Designing a minibinder against a DUF6950 protein

Our target is a DUF6950 domain-containing protein from Hyphomicrobiales, possibly one domain of a longer chain.

Target sequence: MLVTFLADLARRPFRWGECDCSLIIADWWRVNHGVDPAAHLRGTYADEPACEALLAREGGRRALVTRLATSVGALPTDTPSPGDFGVVSGGVVTEMPAIMTPDGKWAVKSRRGLIVFAPAEINASWRI

The site combines a helix bearing Ala7, Asp8, Ala10 and Arg11, a strand running from Leu114 to Phe117, and nearby Val92, Lys105 and Arg112.

Our 63-residue starting binder: NKHRIYILIKITYTYPDGSELTLYLPLATEEDIEDVKENLEEAKRVAEENPGITVTVSLVIVN

Computed backbone of the complex, before any changes:
């Protein structure tokens, strides 16, 4: 499930409000639990300025992911395992939603593709 | 009977401290090919501007 999800995510085009850096977390939760914590967000923005405005209202990406995770009862963890999700920073990204890969790195969906790396910081993480 | 074979371009940046960042890109459409070209040009620029960074490119077949 995890490998197939990440491979499909790498193949899917990045689209604001459909398949973007934040919505992949909700997609992953939906695949695992059948509930979409971000249903109210899908299709409500369609470009980068609109997404930035949404994020500003939410207090940033970390705050948004935290609110979505809390809304579905996701359990925080300090010791994430493959498939767990969170918000990570380091290298080319700051506080980006991400999913831990089978080899213990983290995957971020970006406009340029699926980025996989070992972050300098895991700002917050939850069990899937 | 879905076909699940597809190809990803894998670009790996290796930094002076030994850390790696990998970018996976699809290669199915003309738009994908243009995106890959842009990313390869960026990787070349990064390597030229940063002598301690190496870039490797490979294909990944997903089944």
């Amino acid at each position: 499930m995890l490998v197939t999800f990440l491979a499909d995510l790498a193949r899917r085009p990045f689209r604001w409000g459909e398949c973007d850096c934040s919505l992949i977390i909700a997609d992953w939760w939906r695949v695992n639990h059948g509930v979409d914590p971000a249903a109210h967000l899908r299709g409500t923005y369609a470009d980068e300025p609109a997404c930035e405005a949404l994020l500003a209202r939410e207090g940033g990406r970390r705050a948004l992911v935290t609110r979505l995770a809390t809304s579905v009862g996701a359990l925080p963890t300090d010791t994430p395992s493959p498939g767990d999700f969170g918000v990570v920073s380091g290298g080319v990204v700051t506080e980006m939603p991400a999913i831990m890969t089978p080899d213990g790195k983290w995957a971020v969906k970006s406009r340029r593709g699926l980025i996989v790396f070992a972050p300098a910081e895991i700002n917050a993480s939850w069990r899937i | 009977n879905k076909h699940r074979i597809y190809i990803l371009i894998k670009i790996t940046y290796t930094y002076p401290d030994g850390s790696e960042l990998t970018l996976y890109l699809p290669l199915a459409t003309e738009e994908d090919i243009e995106d890959v070209k842009e990313n390869l040009e960026e990787a070349k620029r990064v390597a030229e501007e940063n002598p301690g960074i190496t870039v490797t490119v490979s294909l990944v077949i997903v089944n």

All the structures and binding effects here come from computation, with nothing measured. Each variant is built on the current lead and compared with it, beginning with this starting design. Substitutions are always in the binder, and the residues they contact belong to the target.

1. We begin with R4E and L8F. Loop residue Arg4 has no steady contact, while Leu8, on the first strand, rests against Ala10. The result is a predicted loss. Phe8 reaches Ala7 as well and Glu4 stays free, so the contacts leave this unexplained.

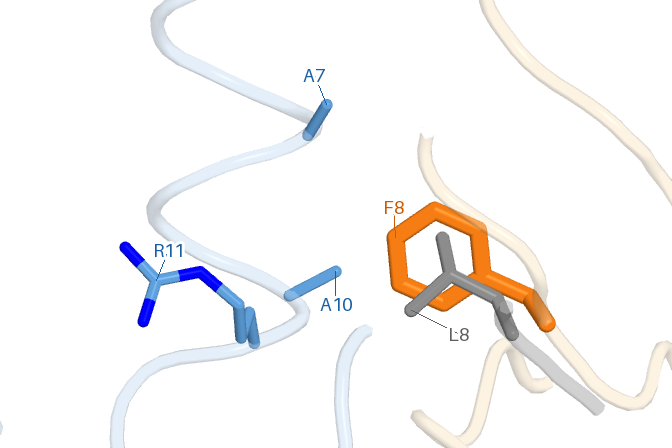
L8F near target Ala7, Ala10 and Arg11, with the old side chain gray, the new one orange and target residues blue. Each close-up shows one of several predicted models, with close polar atoms joined by dashes; the text follows the consensus of the predictions, so the two can differ.

2. Next come Y6Q, L21A, Y24F and N39G. Tyr6 lies against Ala7 and Arg11, Leu21 covers Val92, Ile115 and Phe117, Tyr24 pairs with Leu114's backbone, and Asn39 hydrogen-bonds to Arg112. This variant underperforms badly in silico. No reliable pose emerges, perhaps because so much packing surface disappears at once.

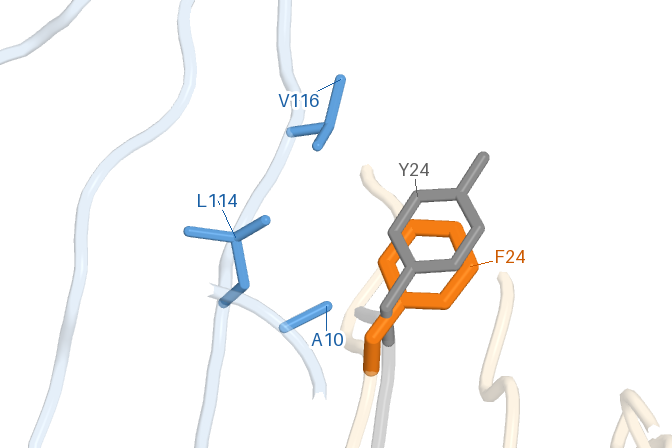
Y24F beside target Ala10, Leu114 and Val116.

3. L23I and E42L replace a second-strand leucine touching Gly113 and a helix glutamate grazing Arg112. We get a predicted loss. The binder's placement is uncertain, so we cannot read a cause from contacts.

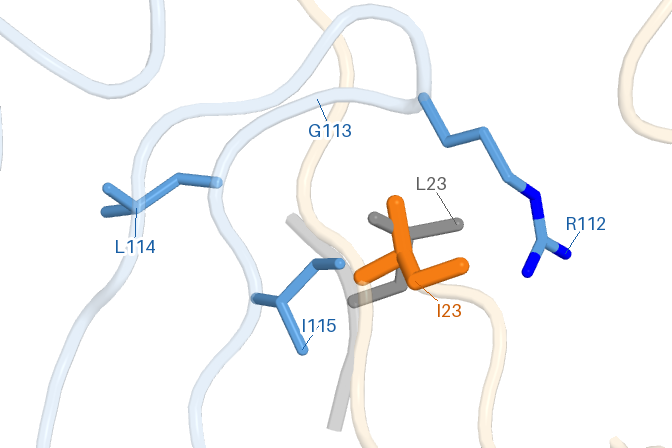
L23I with target residues Arg112 through Ile115.

4. Now take E20F, L25I, E38D and E42F. Glu20 forms a salt bridge with Lys105, and the other three brush Arg112. The predicted loss is large. There is no trustworthy pose, though losing acids near these positive residues may contribute.

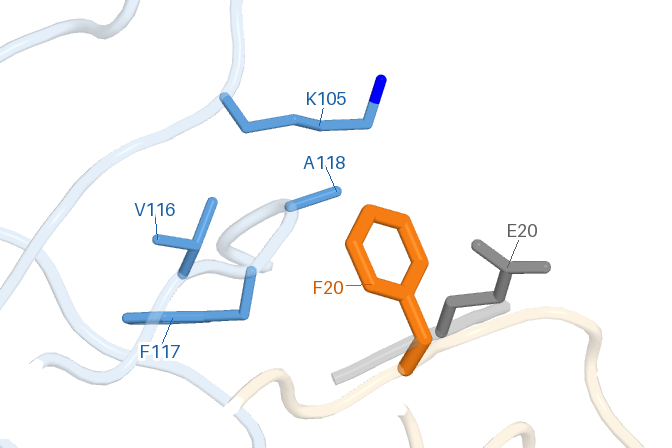
E20F near target Lys105, Val116, Phe117 and Ala118.

5. E20R and L21I alter the partner of Lys105 and the leucine over Val92, Ile115 and Phe117. The pair underperforms in silico. The pose is again unresolved; arginine could repel Lys105, but that substitution is not tested alone.

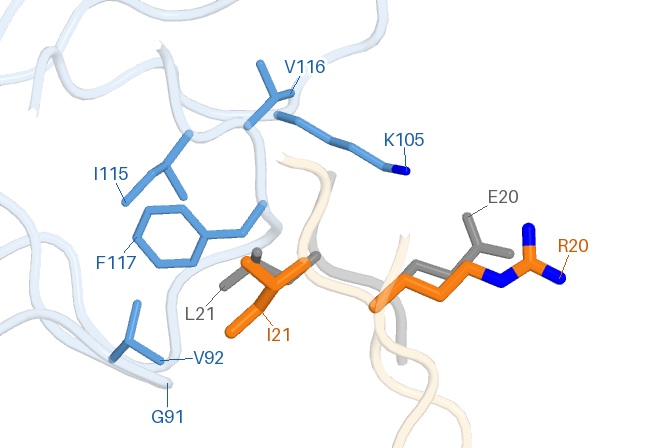
L21I and E20R, with target Val92, Lys105 and Ile115 through Phe117.

6. We try I5T, L8F, L21M and T22S. Ile5 has no steady partner, Leu8 touches Ala10, Leu21 covers the hydrophobic patch, and Thr22 pairs with Val116's backbone. This brings a large predicted gain, and all four carry forward into the current lead. Phe8 spans Ala7, Ala10 and Arg11, Tyr6 adds Asp8, Met21 settles on Ile115, and Ser22 keeps the backbone bond. Broader helix coverage may help, but L8F also appears in variant 1, which loses, so it cannot take sole credit.

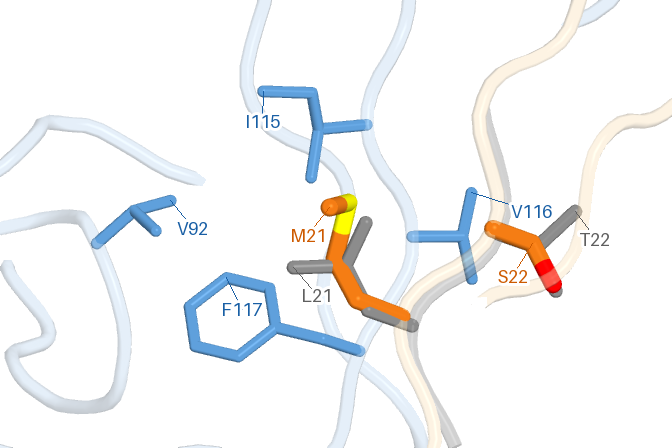
L21M and T22S alongside target Val92, Ile115, Val116 and Phe117.

7. Here we make F8L, E20M, L23A and L25A. Phe8 covers the target helix, Glu20 pairs with Lys105, and both leucines lie by Arg112 and Gly113. A large predicted loss follows. Leu8 misses Ala7, the salt bridge is gone, and the alanines make only glancing contact. Binder Asn39 engages Arg112 more closely, but apparently cannot compensate.

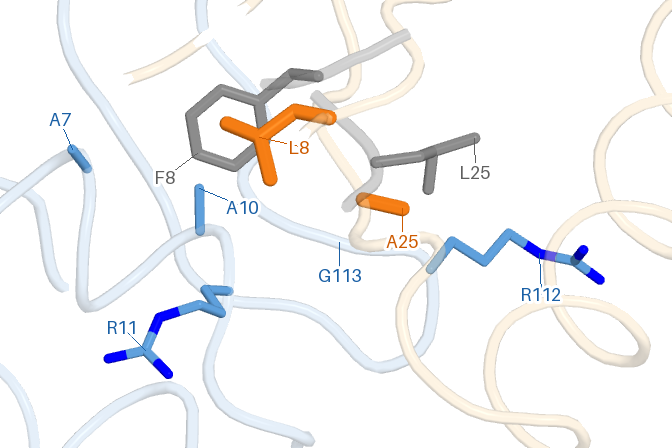
F8L and L25A, with target Ala7, Ala10, Arg11, Arg112 and Gly113.

8. Consider R4Q, F8W, L25I and E42D. Arg4 skims Asp8, Phe8 sits on the target helix, and Leu25 and Glu42 graze Arg112. In silico, the variant underperforms by a wide margin. Tryptophan may be too bulky here, but without a dependable pose that remains a guess.

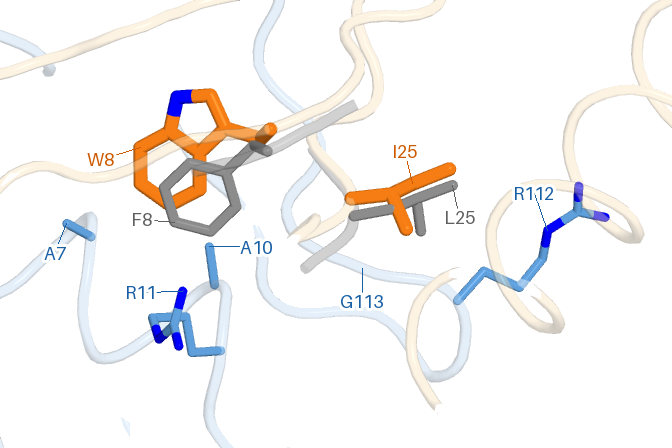
F8W and L25I, with target Ala7, Ala10, Arg11, Arg112 and Gly113.

9. Y6K and E42A replace the tyrosine against Ala7, Asp8 and Arg11 and a glutamate at the fringe of Arg112. We see a large predicted loss. Lys6 still touches Ala7 and Arg11 and forms a salt bridge with Asp8, while Ala42 has no partner. The new charge pair may be a poor exchange for a broad ring.

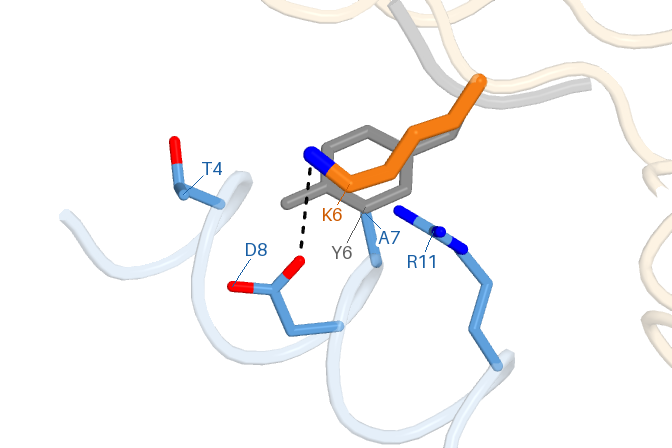
Y6K among target Thr4, Ala7, Asp8 and Arg11.

10. N39E and E42K both sit in the binder's helix, where Asn39 hydrogen-bonds to Arg112 and Glu42 only brushes it. This variant outperforms in silico and becomes the current lead. Glu39 and binder Asp35 now form salt bridges with Arg112, and Glu38 bridges to it too. That acidic cluster plausibly outweighs the like charge Lys42 brings nearby.

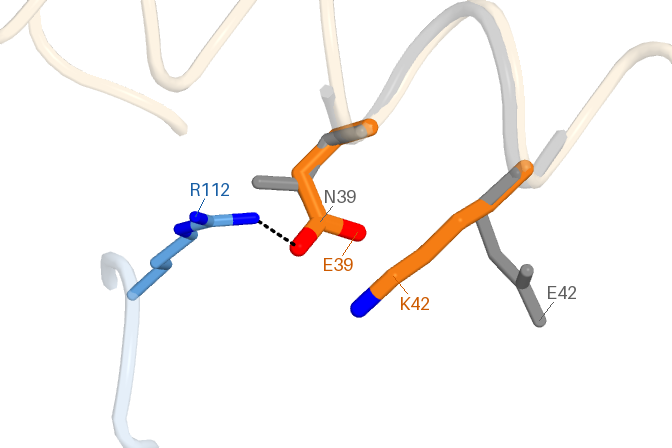
N39E and E42K around target Arg112.

11. We turn to H3T, M21V, D35N and E38V. His3 grazes Arg11, Met21 lies on Ile115 and Phe117, and both acids pair with Arg112. Predicted binding is essentially unchanged, so we keep the current lead. Val21 retains only Phe117, and both acids' salt bridges vanish. Perhaps binder Glu39 suffices, helped by Leu23 regaining contact with Arg112 and Gly113.

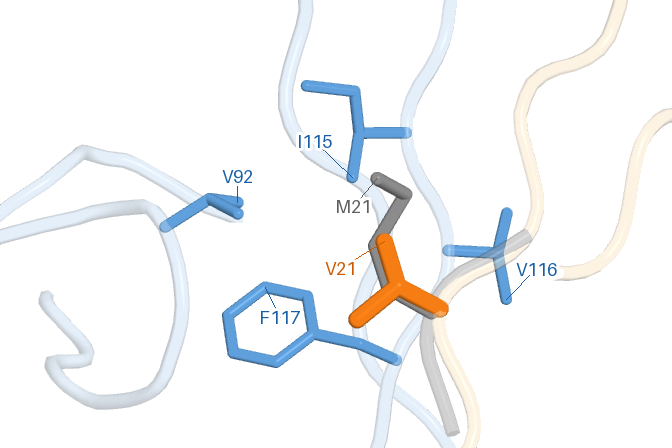
M21V near target Val92, Ile115, Val116 and Phe117.

12. Next are H3E, S22L, K42D and V62Y. His3 skims Arg11, Ser22 pairs with Val116, Lys42 sits near Arg112, and third-strand Val62 grazes Val3. The outcome is a large predicted loss. Leu22 keeps the backbone bond and adds packing, and Tyr62 reaches Val3, Thr4 and Ala7. Binder Asp35 loses its salt bridge, but variant 11 tolerates that, so the contacts offer no clear explanation.

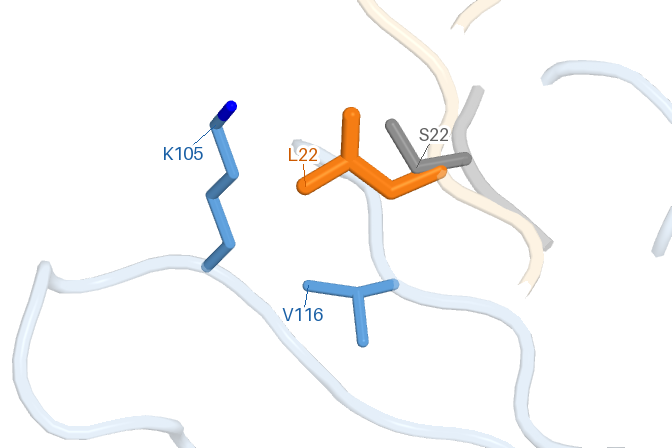
S22L beside target Lys105 and Val116.

13. Y6V and D35N change the tyrosine on the target helix, by now hydrogen-bonded to Asp8, and one acid paired with Arg112. Together they underperform in silico. Val6 touches only Arg11, while Asn35 hydrogen-bonds to Arg112. Since D35N also appears in the neutral variant 11, the missing ring is the likelier cause.

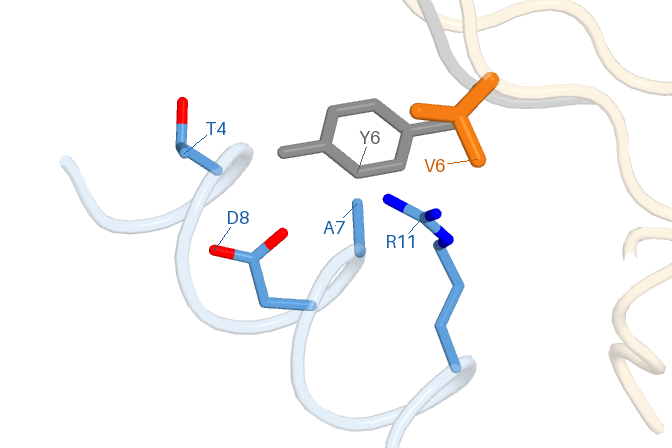
Y6V among target Thr4, Ala7, Asp8 and Arg11.

14. R4E and T54I affect two residues without steady target contacts. The prediction stays about level, and neither is kept. Glu4 gains a salt bridge with Arg11, while Ile54 remains uninvolved. A charge pair on an exposed loop may be worth little against competing water.

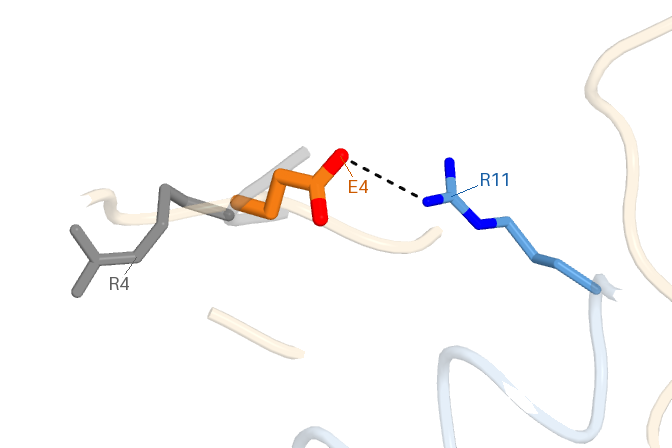
R4E with target Arg11.

15. F8P and Y24F replace the ring over Ala7, Ala10 and Arg11 and the tyrosine along Leu114 and Val116. The variant heavily underperforms in silico. Phe24 keeps its backbone bond, but Pro8 touches only Arg11, and binder Tyr6 loses Ala7 and Asp8. Proline lacks a backbone NH and probably distorts this strand.

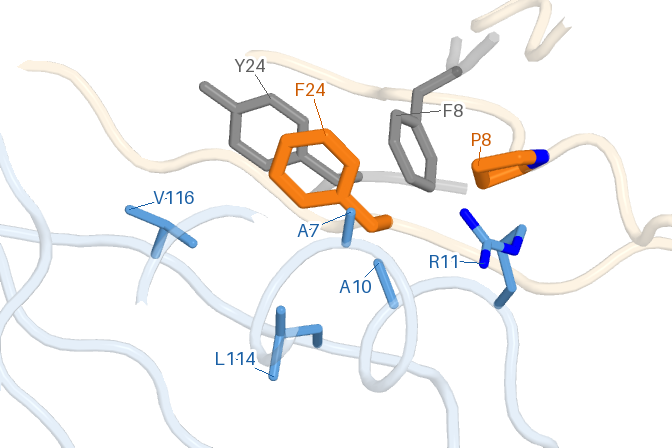
Y24F and F8P, with target Ala7, Ala10, Arg11, Leu114 and Val116.

16. M21L and E39F change the methionine on Ile115 and Phe117 and a glutamate bridging to Arg112. They produce a large predicted loss. Leu21 adds Val92, while Phe39 lies against Arg112 without a salt bridge, and binder Glu38 no longer packs there. The lost charge is a plausible cause, although the return to leucine may also matter.

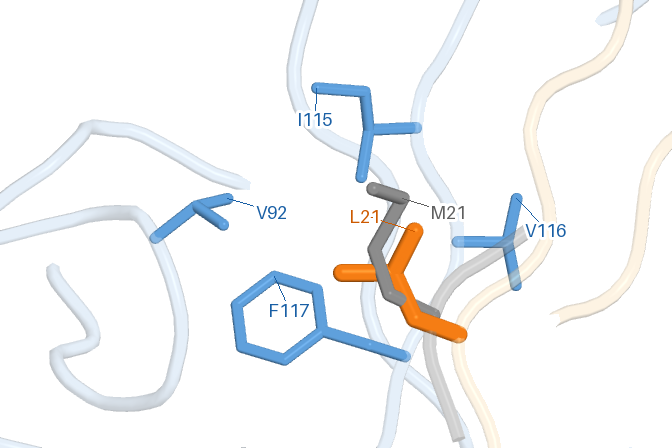
M21L near target Val92, Ile115, Val116 and Phe117.

The best design overall is variant 10, carrying I5T, L8F, L21M, T22S, N39E and E42K. It far outperforms the start in silico, with a confidently modelled interface.

Final sequence: NKHRTYIFIKITYTYPDGSEMSLYLPLATEEDIEDVKEELEKAKRVAEENPGITVTVSLVIVN

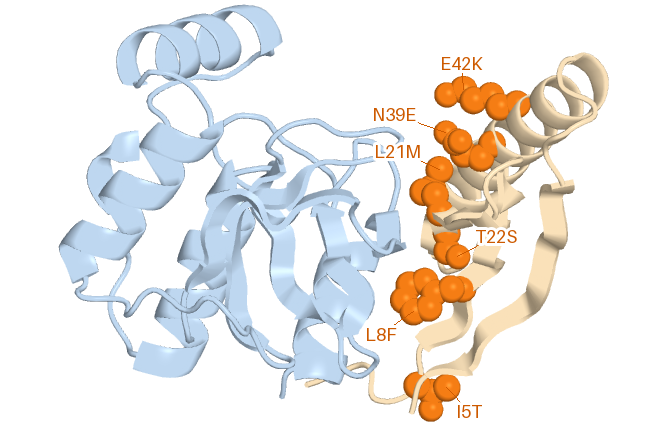
The final complex, with the target pale blue, the binder pale orange and side chains that differ from the start as orange spheres.

So what does this target want? The predictions favor aromatic rings at binder positions 6 and 8, tyrosine and phenylalanine, covering the target helix from Ala7 to Arg11. They favor a strand whose backbone pairs with target Val116 and Leu114 through binder Ser22 and Tyr24. Alongside, the best design places an acid at position 20 for Lys105 and a hydrophobic methionine at 21 for Ile115 and Phe117. Around target Arg112, the predictions favor binder acids, especially Glu39, while those at 35 and 38 appear more dispensable.

They argue against giving up either ring, putting proline in the first strand, removing the acid at 20 or shrinking the leucines at 23 and 25. Because substitutions always come in groups here, these preferences are inferences, and an added contact alone is no promise of a predicted gain.